# Tuning a helical minibinder against a cAMP receptor protein

The starting design is an 83-residue minibinder that lays two helices against a cAMP receptor protein from Planctomycetota, possibly just one domain of it. All structures and binding effects here are computational predictions, with no experimental measurements behind them.

Target: MNLSSGPRRDEEVIESCALFRGLDADQRSVMTSMAVRQRFKQGAQIFMQEQPCPGIYIVDHGLVRVFRLAPNGQQHVLHLCGPNQTFAEVAAIGGFALPACAVTTQPTGCVMIPTDRLQQELAENHDLCRQLLTGMAFWVRHFVQLLEDIALRDAMGRVTRLLCDTPCNPSGLLRLPGAKKDLANHLNLTSETFSRVLRRLCEQGILEFNSNRSIRVIDAAGLERLARE

Starting design: MSEEERLEELIALEEDLLKDIRRAIYLLEQLEERARAGPDGGDKEEKIRWTQRTRREYQQMERVVERFLRNTRRRLRAVRRRQ

Co-folded model of the target and the binder:
């Protein structure tokens, strides 16, 4: 069989995920020394909610469904974990009971870092603990920035559609049809977000501020393009 | 670095992380509200489902990091009492 098609080494799997990618060589050696390789058939139950957390799982290959089981037996899927992704890491690092169940949807191989070994190392190794928390903080920070960008783009579309629907006089001057606070509320935006969008449109050369309630449209085609997007 | 200083550093990291998690939850709530108020059809239901699921995941992370912070603060108090 072709060696390139075999499972990856434990160290490679550990390095593949965002949680552990920033570790130095000594820290990686510590994590690898704790690692347990596990294989599951399709449909295998890895763990159930409210049980003690076995450890952090890193997927080498396959697919894991992470879900919460409702009292009526209905599954509320939280996410699907494929190669290079982790699950149970928050419960394992925190030492808490599992908030969800995990079941394989394909034949799956994982590398697992046991909770008790991890907790012992974190308690005795400040540098490792600091590095893992720092990695989580960078990952969460990047996600916040993504959400900020999504929220801004959504707000830009709402504001530009409003402006396109507002009549201009022959000189391109547009009078806002109400107070900025009331317009923002109508669009389901905060006043701060509404003002940020107007400033952004001015920076892009699409608008120019004239007075508190009037705006001059500089690039009408640009405004219409943003309103359609 | 003293044990007290190490624990203070961890508390600062945990507080910063918690602040960002809470910001994410807030933004997801805003995006869900906007999606619900938007026109029917298209990807509306998918947006609502994604924001709800992701918000719940971040709320779980919030609870865990809050427990980290409580535990680290308890450890710091214990170190300070031995002085």
């Amino acid at each position: 069989m072709n060696l390139s098609s075999g499972p990856r080494r434990d160290e490679e799997v550990i390095e593949s995920c965002a949680l552990f990618r920033g570790l130095d060589a000594d820290q990686r050696s510590v994590m690898t020394s704790m690692a347990v390789r596990q294989r599951f058939k399709q449909g295998a139950q890895i763990f159930m909610q409210e049980q003690p957390c076995p450890g952090i799982y890193i997927v080498d290959h396959g697919l894991v469904r992470v879900f919460r089981l409702a009292p009526n037996g209905q599954q509320h899927v939280l996410h699907l974990c494929g190669p290079n992704q982790t699950f149970a890491e928050v419960a394992a690092i925190g030492g808490f009971a599992l908030p969800a169940c995990a079941v394989t949807t394909q034949p799956t191989g994982c590398v697992m870092i046991p909770t008790d070994r991890l907790q012992q190392e974190l308690a005795e190794n400040h540098d490792l603990c600091r590095q893992l928390l720092t990695g989580m903080a960078f990952w969460v920070r990047h996600f916040v920035q993504l959400l900020e960008d999504i929220a801004l783009r959504d707000a830009m579309g709402r504001v530009t559609r409003l402006l396109c629907d507002t009549p201009c006089n022959p000189s391109g001057l547009l009078r806002l049809p109400g107070a900025k606070k009331d317009l923002a509320n109508h669009l389901n935006l905060t006043s701060e977000t509404f003002s940020r969008v107007l400033r952004r449109l001015c920076e892009q050369g699409i608008l120019e501020f004239n007075s508190n309630r009037s705006i001059r449209v500089i690039d009408a085609a640009g405004l219409e393009r943003l309103a359609r997007e | 670095m003293s044990e007290e200083e190490r624990l203070e550093e961890l508390i600062a990291l945990e507080e910063d992380l918690l602040k960002d998690i809470r910001r994410a939850i807030y933004l997801l709530e805003q995006l869900e509200e906007r999606a619900r108020a938007g026109p029917d059809g298209g990807d509306k239901e998918e947006k609502i489902r994604w924001t709800q699921r992701t918000r719940r995941e971040y709320q779980q992370m919030e609870r865990v990091v809050e427990r980290f912070l409580r535990n680290t603060r308890r450890r710091l108090r214990a170190v300070r009492r031995r002085q």

The binder's first helix follows a helical stretch of the target, with its leucines covering nonpolar residues such as Leu133, Val140 and Leu147. Binder Asp20, Arg23 and Arg34 form salt bridges with target Arg141, Glu148 and Asp154, respectively. The second helix rests on target Phe143 and a patch around Val90 and Phe96. Each round mutates the best design so far and is compared with it.

## Round 1: L17Y and L27V

This variant is predicted to bind much worse, and cannot be placed reliably on the target. In the first helix, Leu17 lies against target Met136, Ala137 and Val140, and Leu27 against Leu147 and Glu148. Tyrosine may crowd the first site and valine fall short of the second, but their effects cannot be separated.

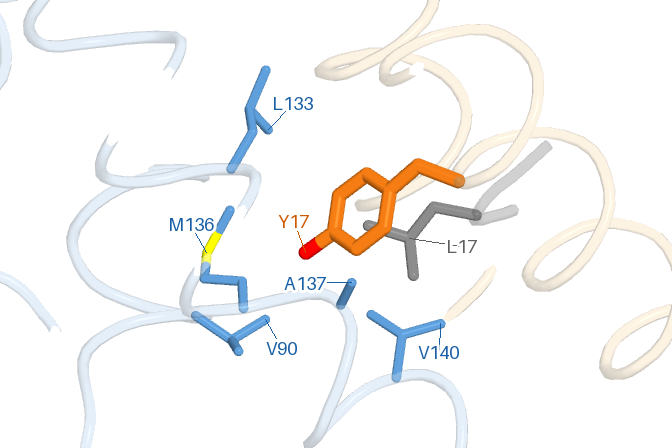
L17Y near target Met136, Ala137 and Val140, with the old side chain gray, the new one orange and target residues blue. These views use one predicted model apiece and draw its polar contacts as dashes; some don't hold up in repeat predictions, and the text doesn't count them.

## Round 2: L27K and E57D

These mutations sharply weaken predicted binding, leaving no dependable pose. Lysine brings a charge to the position covering target Leu147, while aspartate shortens a second-helix residue that only grazes target Leu78 and His79. Both variants that replace Leu27 fare badly, suggesting that leucine suits this spot, though neither isolates it.

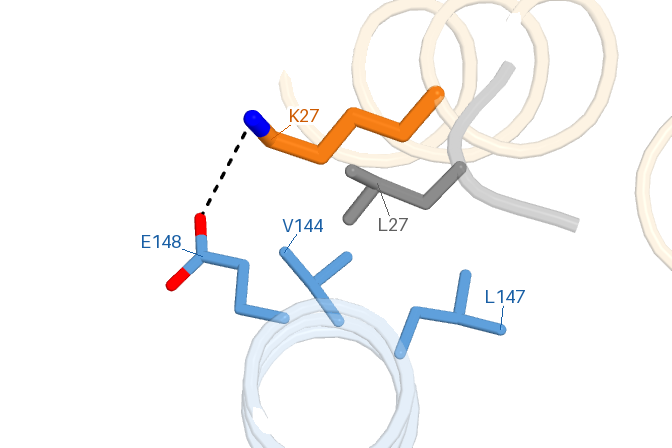
L27K beside target Val144, Leu147 and Glu148.

## Round 3: D20K

D20K is expected to be a far poorer binder, and its modelled placement is uncertain. Asp20 forms a salt bridge with target Arg141. Lysine probably turns that attraction into repulsion.

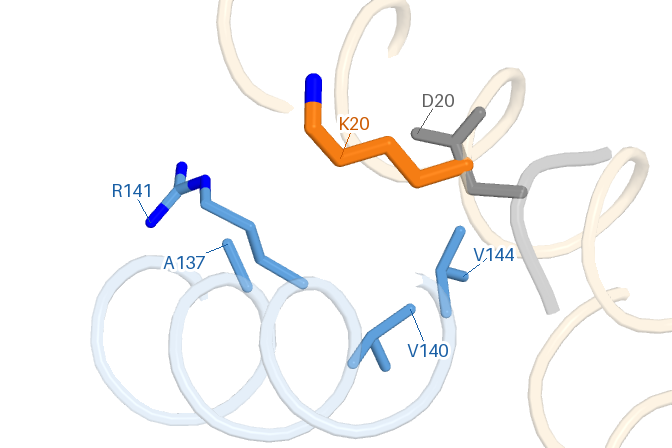
D20K with target Val140, Arg141 and Val144.

## Round 4: A24M, L31Y and V64M

The computed call is strongly unfavorable, with no trustworthy arrangement of the complex. Ala24 just brushes target Phe143, Val144 and Leu147, Leu31 meets Ile150 and Ala151, and Val64 meets Val90 and Phe96. Every replacement is larger, so crowding is plausible at any of these sites.

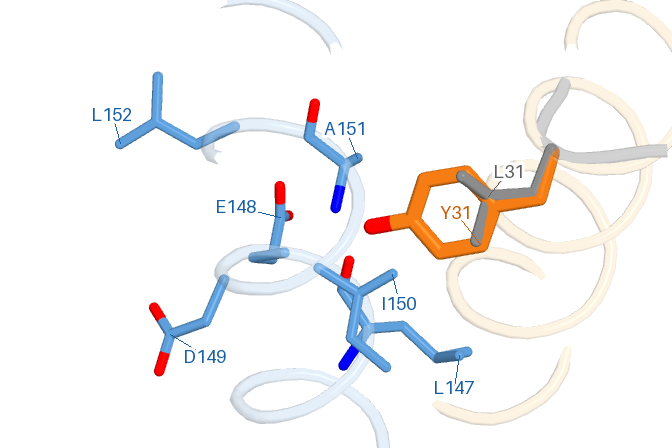
L31Y, laid onto the earlier design's pose, near target Ile150 and Ala151.

## Round 5: R23M and A24E

This variant is expected to bind much less tightly, and the prediction settles on no clear pose. Methionine cannot keep Arg23's salt bridge to target Glu148. Glutamate at position 24 also brings a charge toward nonpolar target Phe143, Val144 and Leu147. Either could be costly.

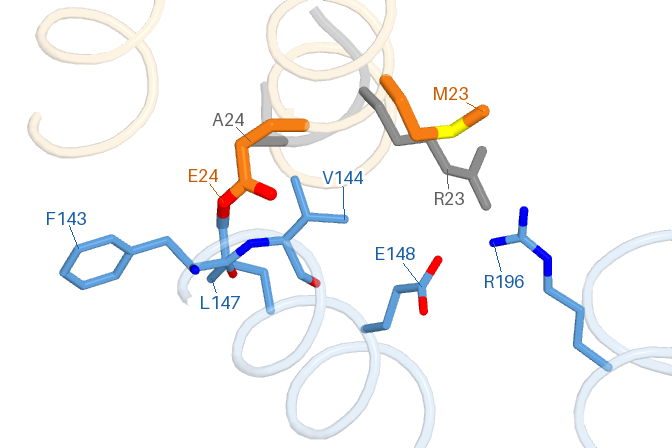
R23M and A24E with target Phe143, Val144, Leu147 and Glu148.

## Round 6: E9T, R34D and V64Y

The interface is predicted to be far worse, with no reliable binding geometry. Glu9 hydrogen-bonds to target His126, while Arg34 pairs with target Asp154 and hydrogen-bonds to the backbone of Ala151. Aspartate at 34 would face a like charge, threonine may not reach the histidine, and tyrosine adds bulk at 64. The blame could be shared.

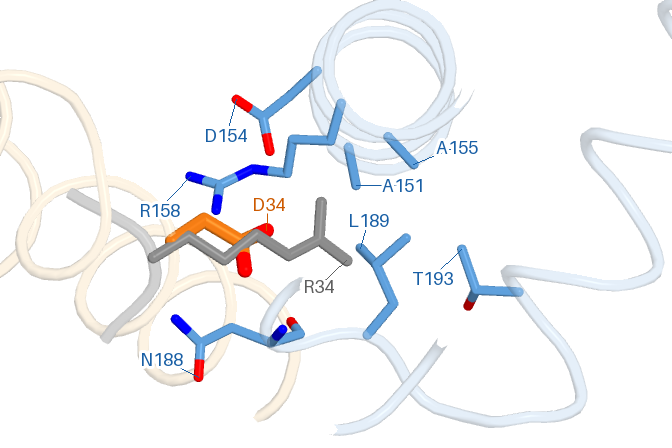
R34D, laid onto the earlier design's pose, near target Ala151, Asp154 and Arg158.

## Round 7: T54D

T54D strengthens predicted binding and is carried forward. Aspartate touches target Phe143 in the middle of the binder's second helix, just as threonine does. Elsewhere, binder Leu13 gains contact with target Thr134 and Ala24 with Phe143, while Glu9 loses its hydrogen bond and Trp50 leaves Phe143. These shifts do not clearly explain the gain.

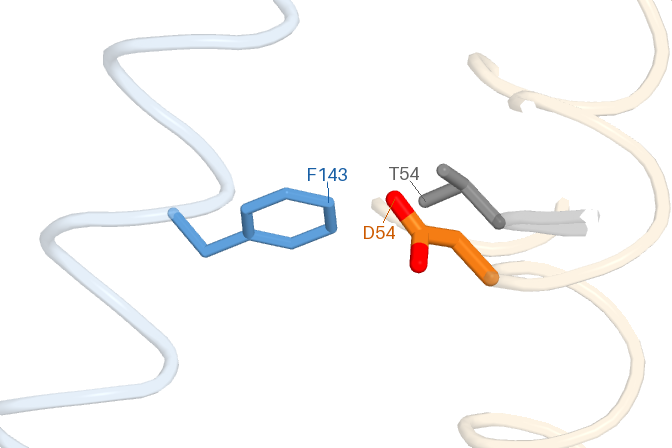
T54D next to target Phe143.

## Round 8: Q60R

Q60R is modelled as a much poorer binder, and cannot be positioned with confidence. Gln60, in the second helix, rests against target Pro99. A longer, charged side chain may fit badly by this nonpolar loop residue.

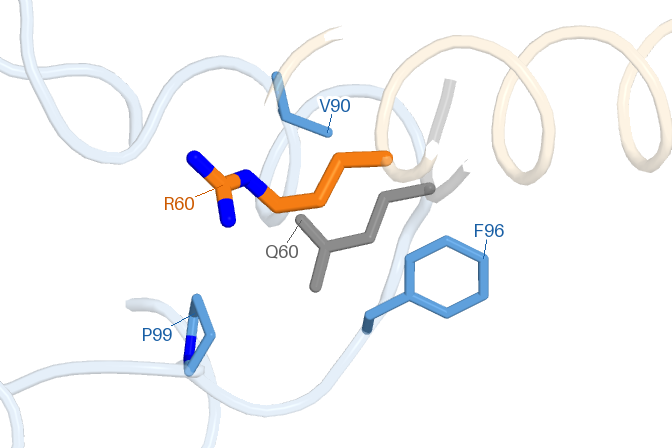
Q60R near target Val90, Phe96 and Pro99.

## Round 9: E46D, W50E and V64A

The computed call is favorable, and all three mutations are kept. Position 46 has no lasting target contact before or after, and Glu50 gives up the tryptophan's contact with target Leu147. Ala64 keeps valine's contact with target Gly94 but loses Phe96, which binder Met61 now reaches. Binder Phe68 also gains target Leu122.

A smaller residue at 64 may let the helix settle closer, consistent with the poor showing of the methionine and tyrosine variants. No round isolates that position, however.

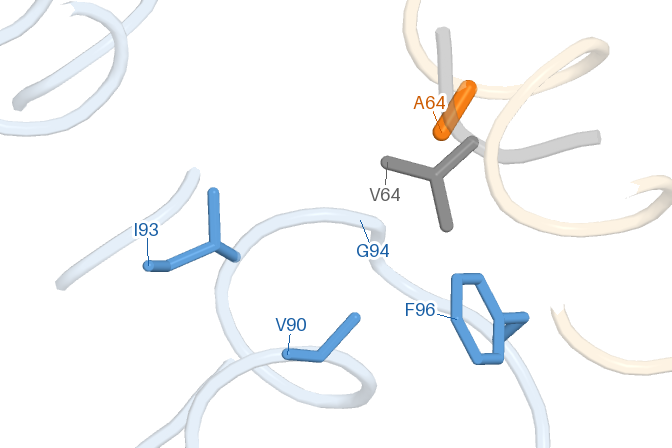
V64A with target Val90, Ile93, Gly94 and Phe96.

## Round 10: R67T

Taken alone, R67T is expected to bind much less tightly. Arg67 hydrogen-bonds to target Gln119 and the backbone of Gly94, whereas threonine makes no stable contact, probably because it is too short. At the far end of the interface, binder Arg34 also loses its salt bridge to target Asp154.

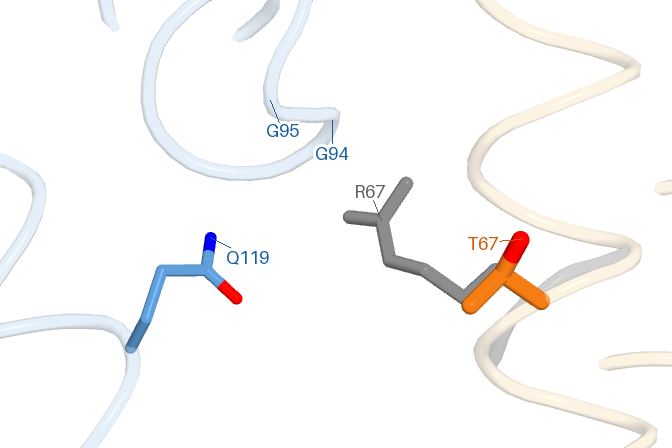
R67T near target Gly94, Gly95 and Gln119.

## Round 11: D20A, L31Q and A35P

This variant is predicted to bind far worse, without a dependable pose. Alanine removes the charge that pairs with target Arg141, and glutamine puts a polar group by target Ile150 and Ala151. Ala35 hardly reaches target Arg158, but proline could distort the end of the first helix. Each is a plausible cause.

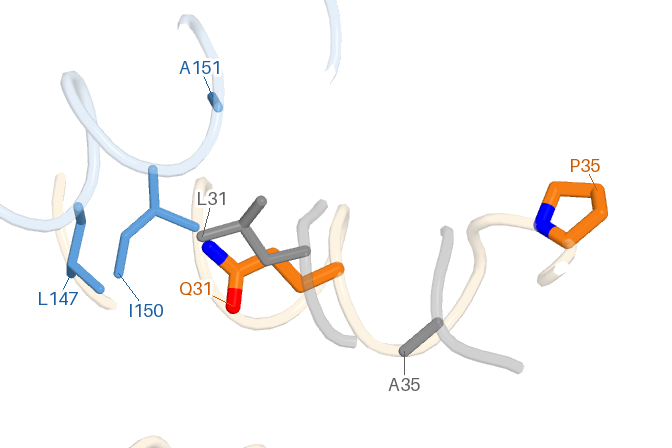
L31Q and A35P with target Leu147, Ile150 and Ala151.

## Round 12: L13V, R34H and M61L

Together these greatly weaken predicted binding. Val13 retains target Leu133 but loses Arg130 and Thr134. His34 still touches target Arg158, but lacks the arginine's hydrogen bonds and its salt bridge to Asp154. Leu61 preserves methionine's contacts with target Val90, Phe96 and Met136, so suspicion falls mainly on the shortened first-helix residues.

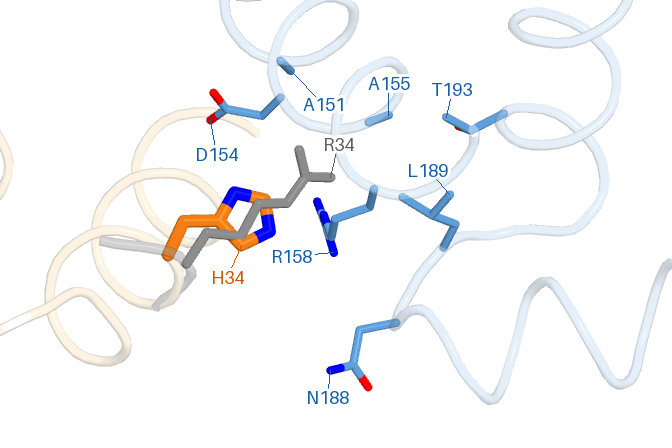
R34H near target Ala151, Asp154 and Arg158.

## Round 13: F68Q

F68Q is predicted to be a far poorer binder, and its place on the target becomes uncertain. Binder Phe68 sits among target Ile93, Leu122, Cys129 and Leu133. Smaller, polar glutamine presumably fills this hydrophobic pocket poorly.

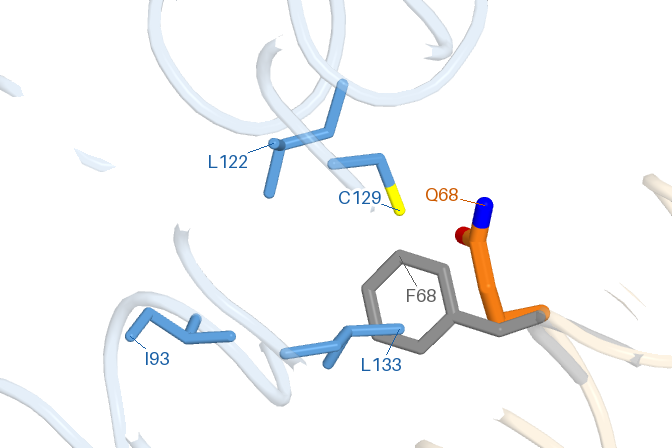
F68Q, laid onto the earlier design's pose, among target Ile93, Leu122, Cys129 and Leu133.

## Round 14: Q60M

The computed call is unfavorable, though the drop is less severe than with arginine. Gln60 by now contacts target Phe96. Methionine meets Pro99 instead, and binder Met61 loses Phe96 too. Since both charged and nonpolar replacements do worse, glutamine's particular fit may matter more than polarity alone.

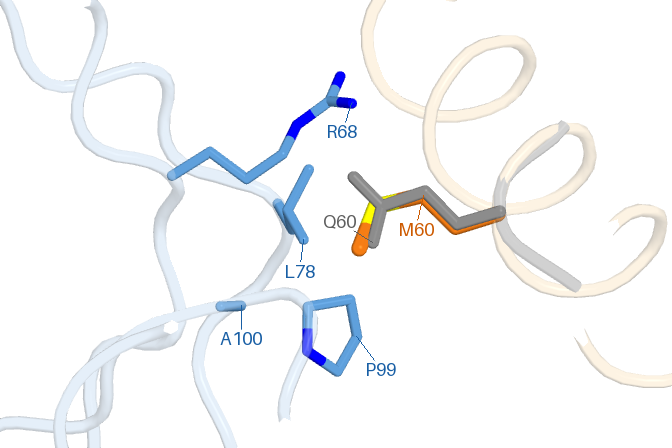
Q60M, with the old binder laid onto the new pose, near target Arg68, Leu78 and Pro99.

## Round 15: E57L and Y58Q

This variant is predicted to bind more tightly, and both mutations are kept. Glu57 only skims target Phe96, whereas leucine nestles against Phe96 and Pro99. Gln58 keeps tyrosine's contact with target Phe143 but loses Val140. Binder Ala24 and Leu28 gain Phe143, and Arg53 hydrogen-bonds to the backbone of target Leu69. Better nonpolar coverage at 57 is a reasonable explanation, but the mutations are only tested together.

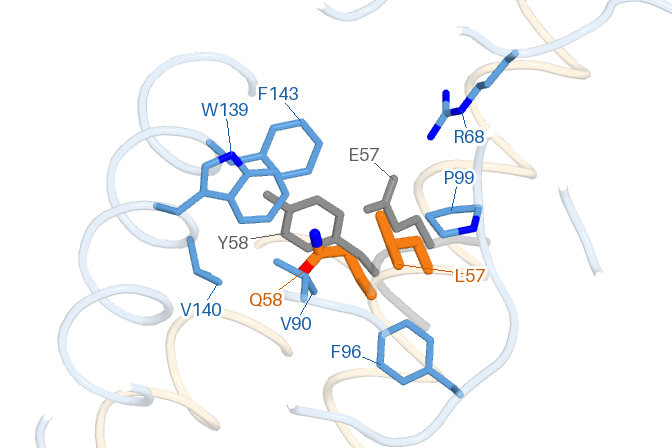
E57L and Y58Q with target Phe96, Pro99, Val140 and Phe143.

## The resulting design

The best design overall comes from round 15 and carries E46D, W50E, T54D, E57L, Y58Q and V64A, all in the second helix. It is predicted to bind far better than the start, with a confidently modelled interface. Binder Glu50 and Asp54 now form salt bridges with target Arg68, which are not evident when those mutations first appear.

Final design: MSEEERLEELIALEEDLLKDIRRAIYLLEQLEERARAGPDGGDKEDKIRETQRDRRLQQQMERAVERFLRNTRRRLRAVRRRQ

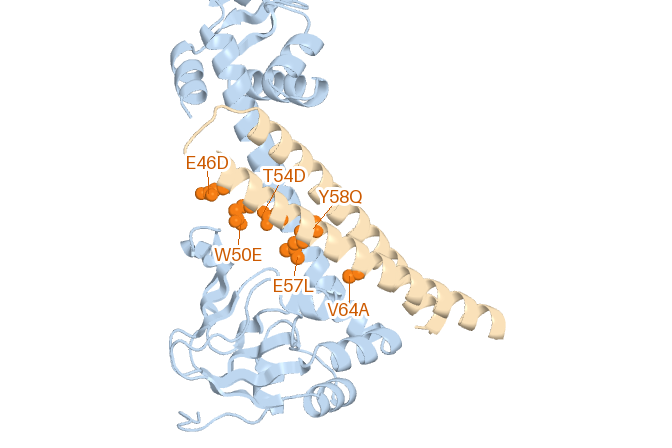
The whole final complex, with the target pale blue, the binder pale orange and side chains that differ from the start as orange spheres.

## What this target wants from a binder

Along the binder's first helix, the predictions favor keeping leucines at 13, 17, 27 and 31 and a small residue at 24, although that evidence comes from combined mutations. They also favor complementary charges: Asp20 for target Arg141 and, less directly, Arg23 for Glu148 and Arg34 for Asp154.

On the second helix, single mutations support Asp54, Gln60, a long hydrogen-bond donor such as Arg67, and hydrophobic Phe68 in its pocket. Combined mutations suggest an acid at 50 near target Arg68, leucine at 57 against target Phe96 and Pro99, and alanine at 64.

The predictions disfavor reversing paired charges, shortening the arginines at 34 and 67, putting polar groups in place of the contacting leucines or Phe68, and adding bulk at 24 or 64.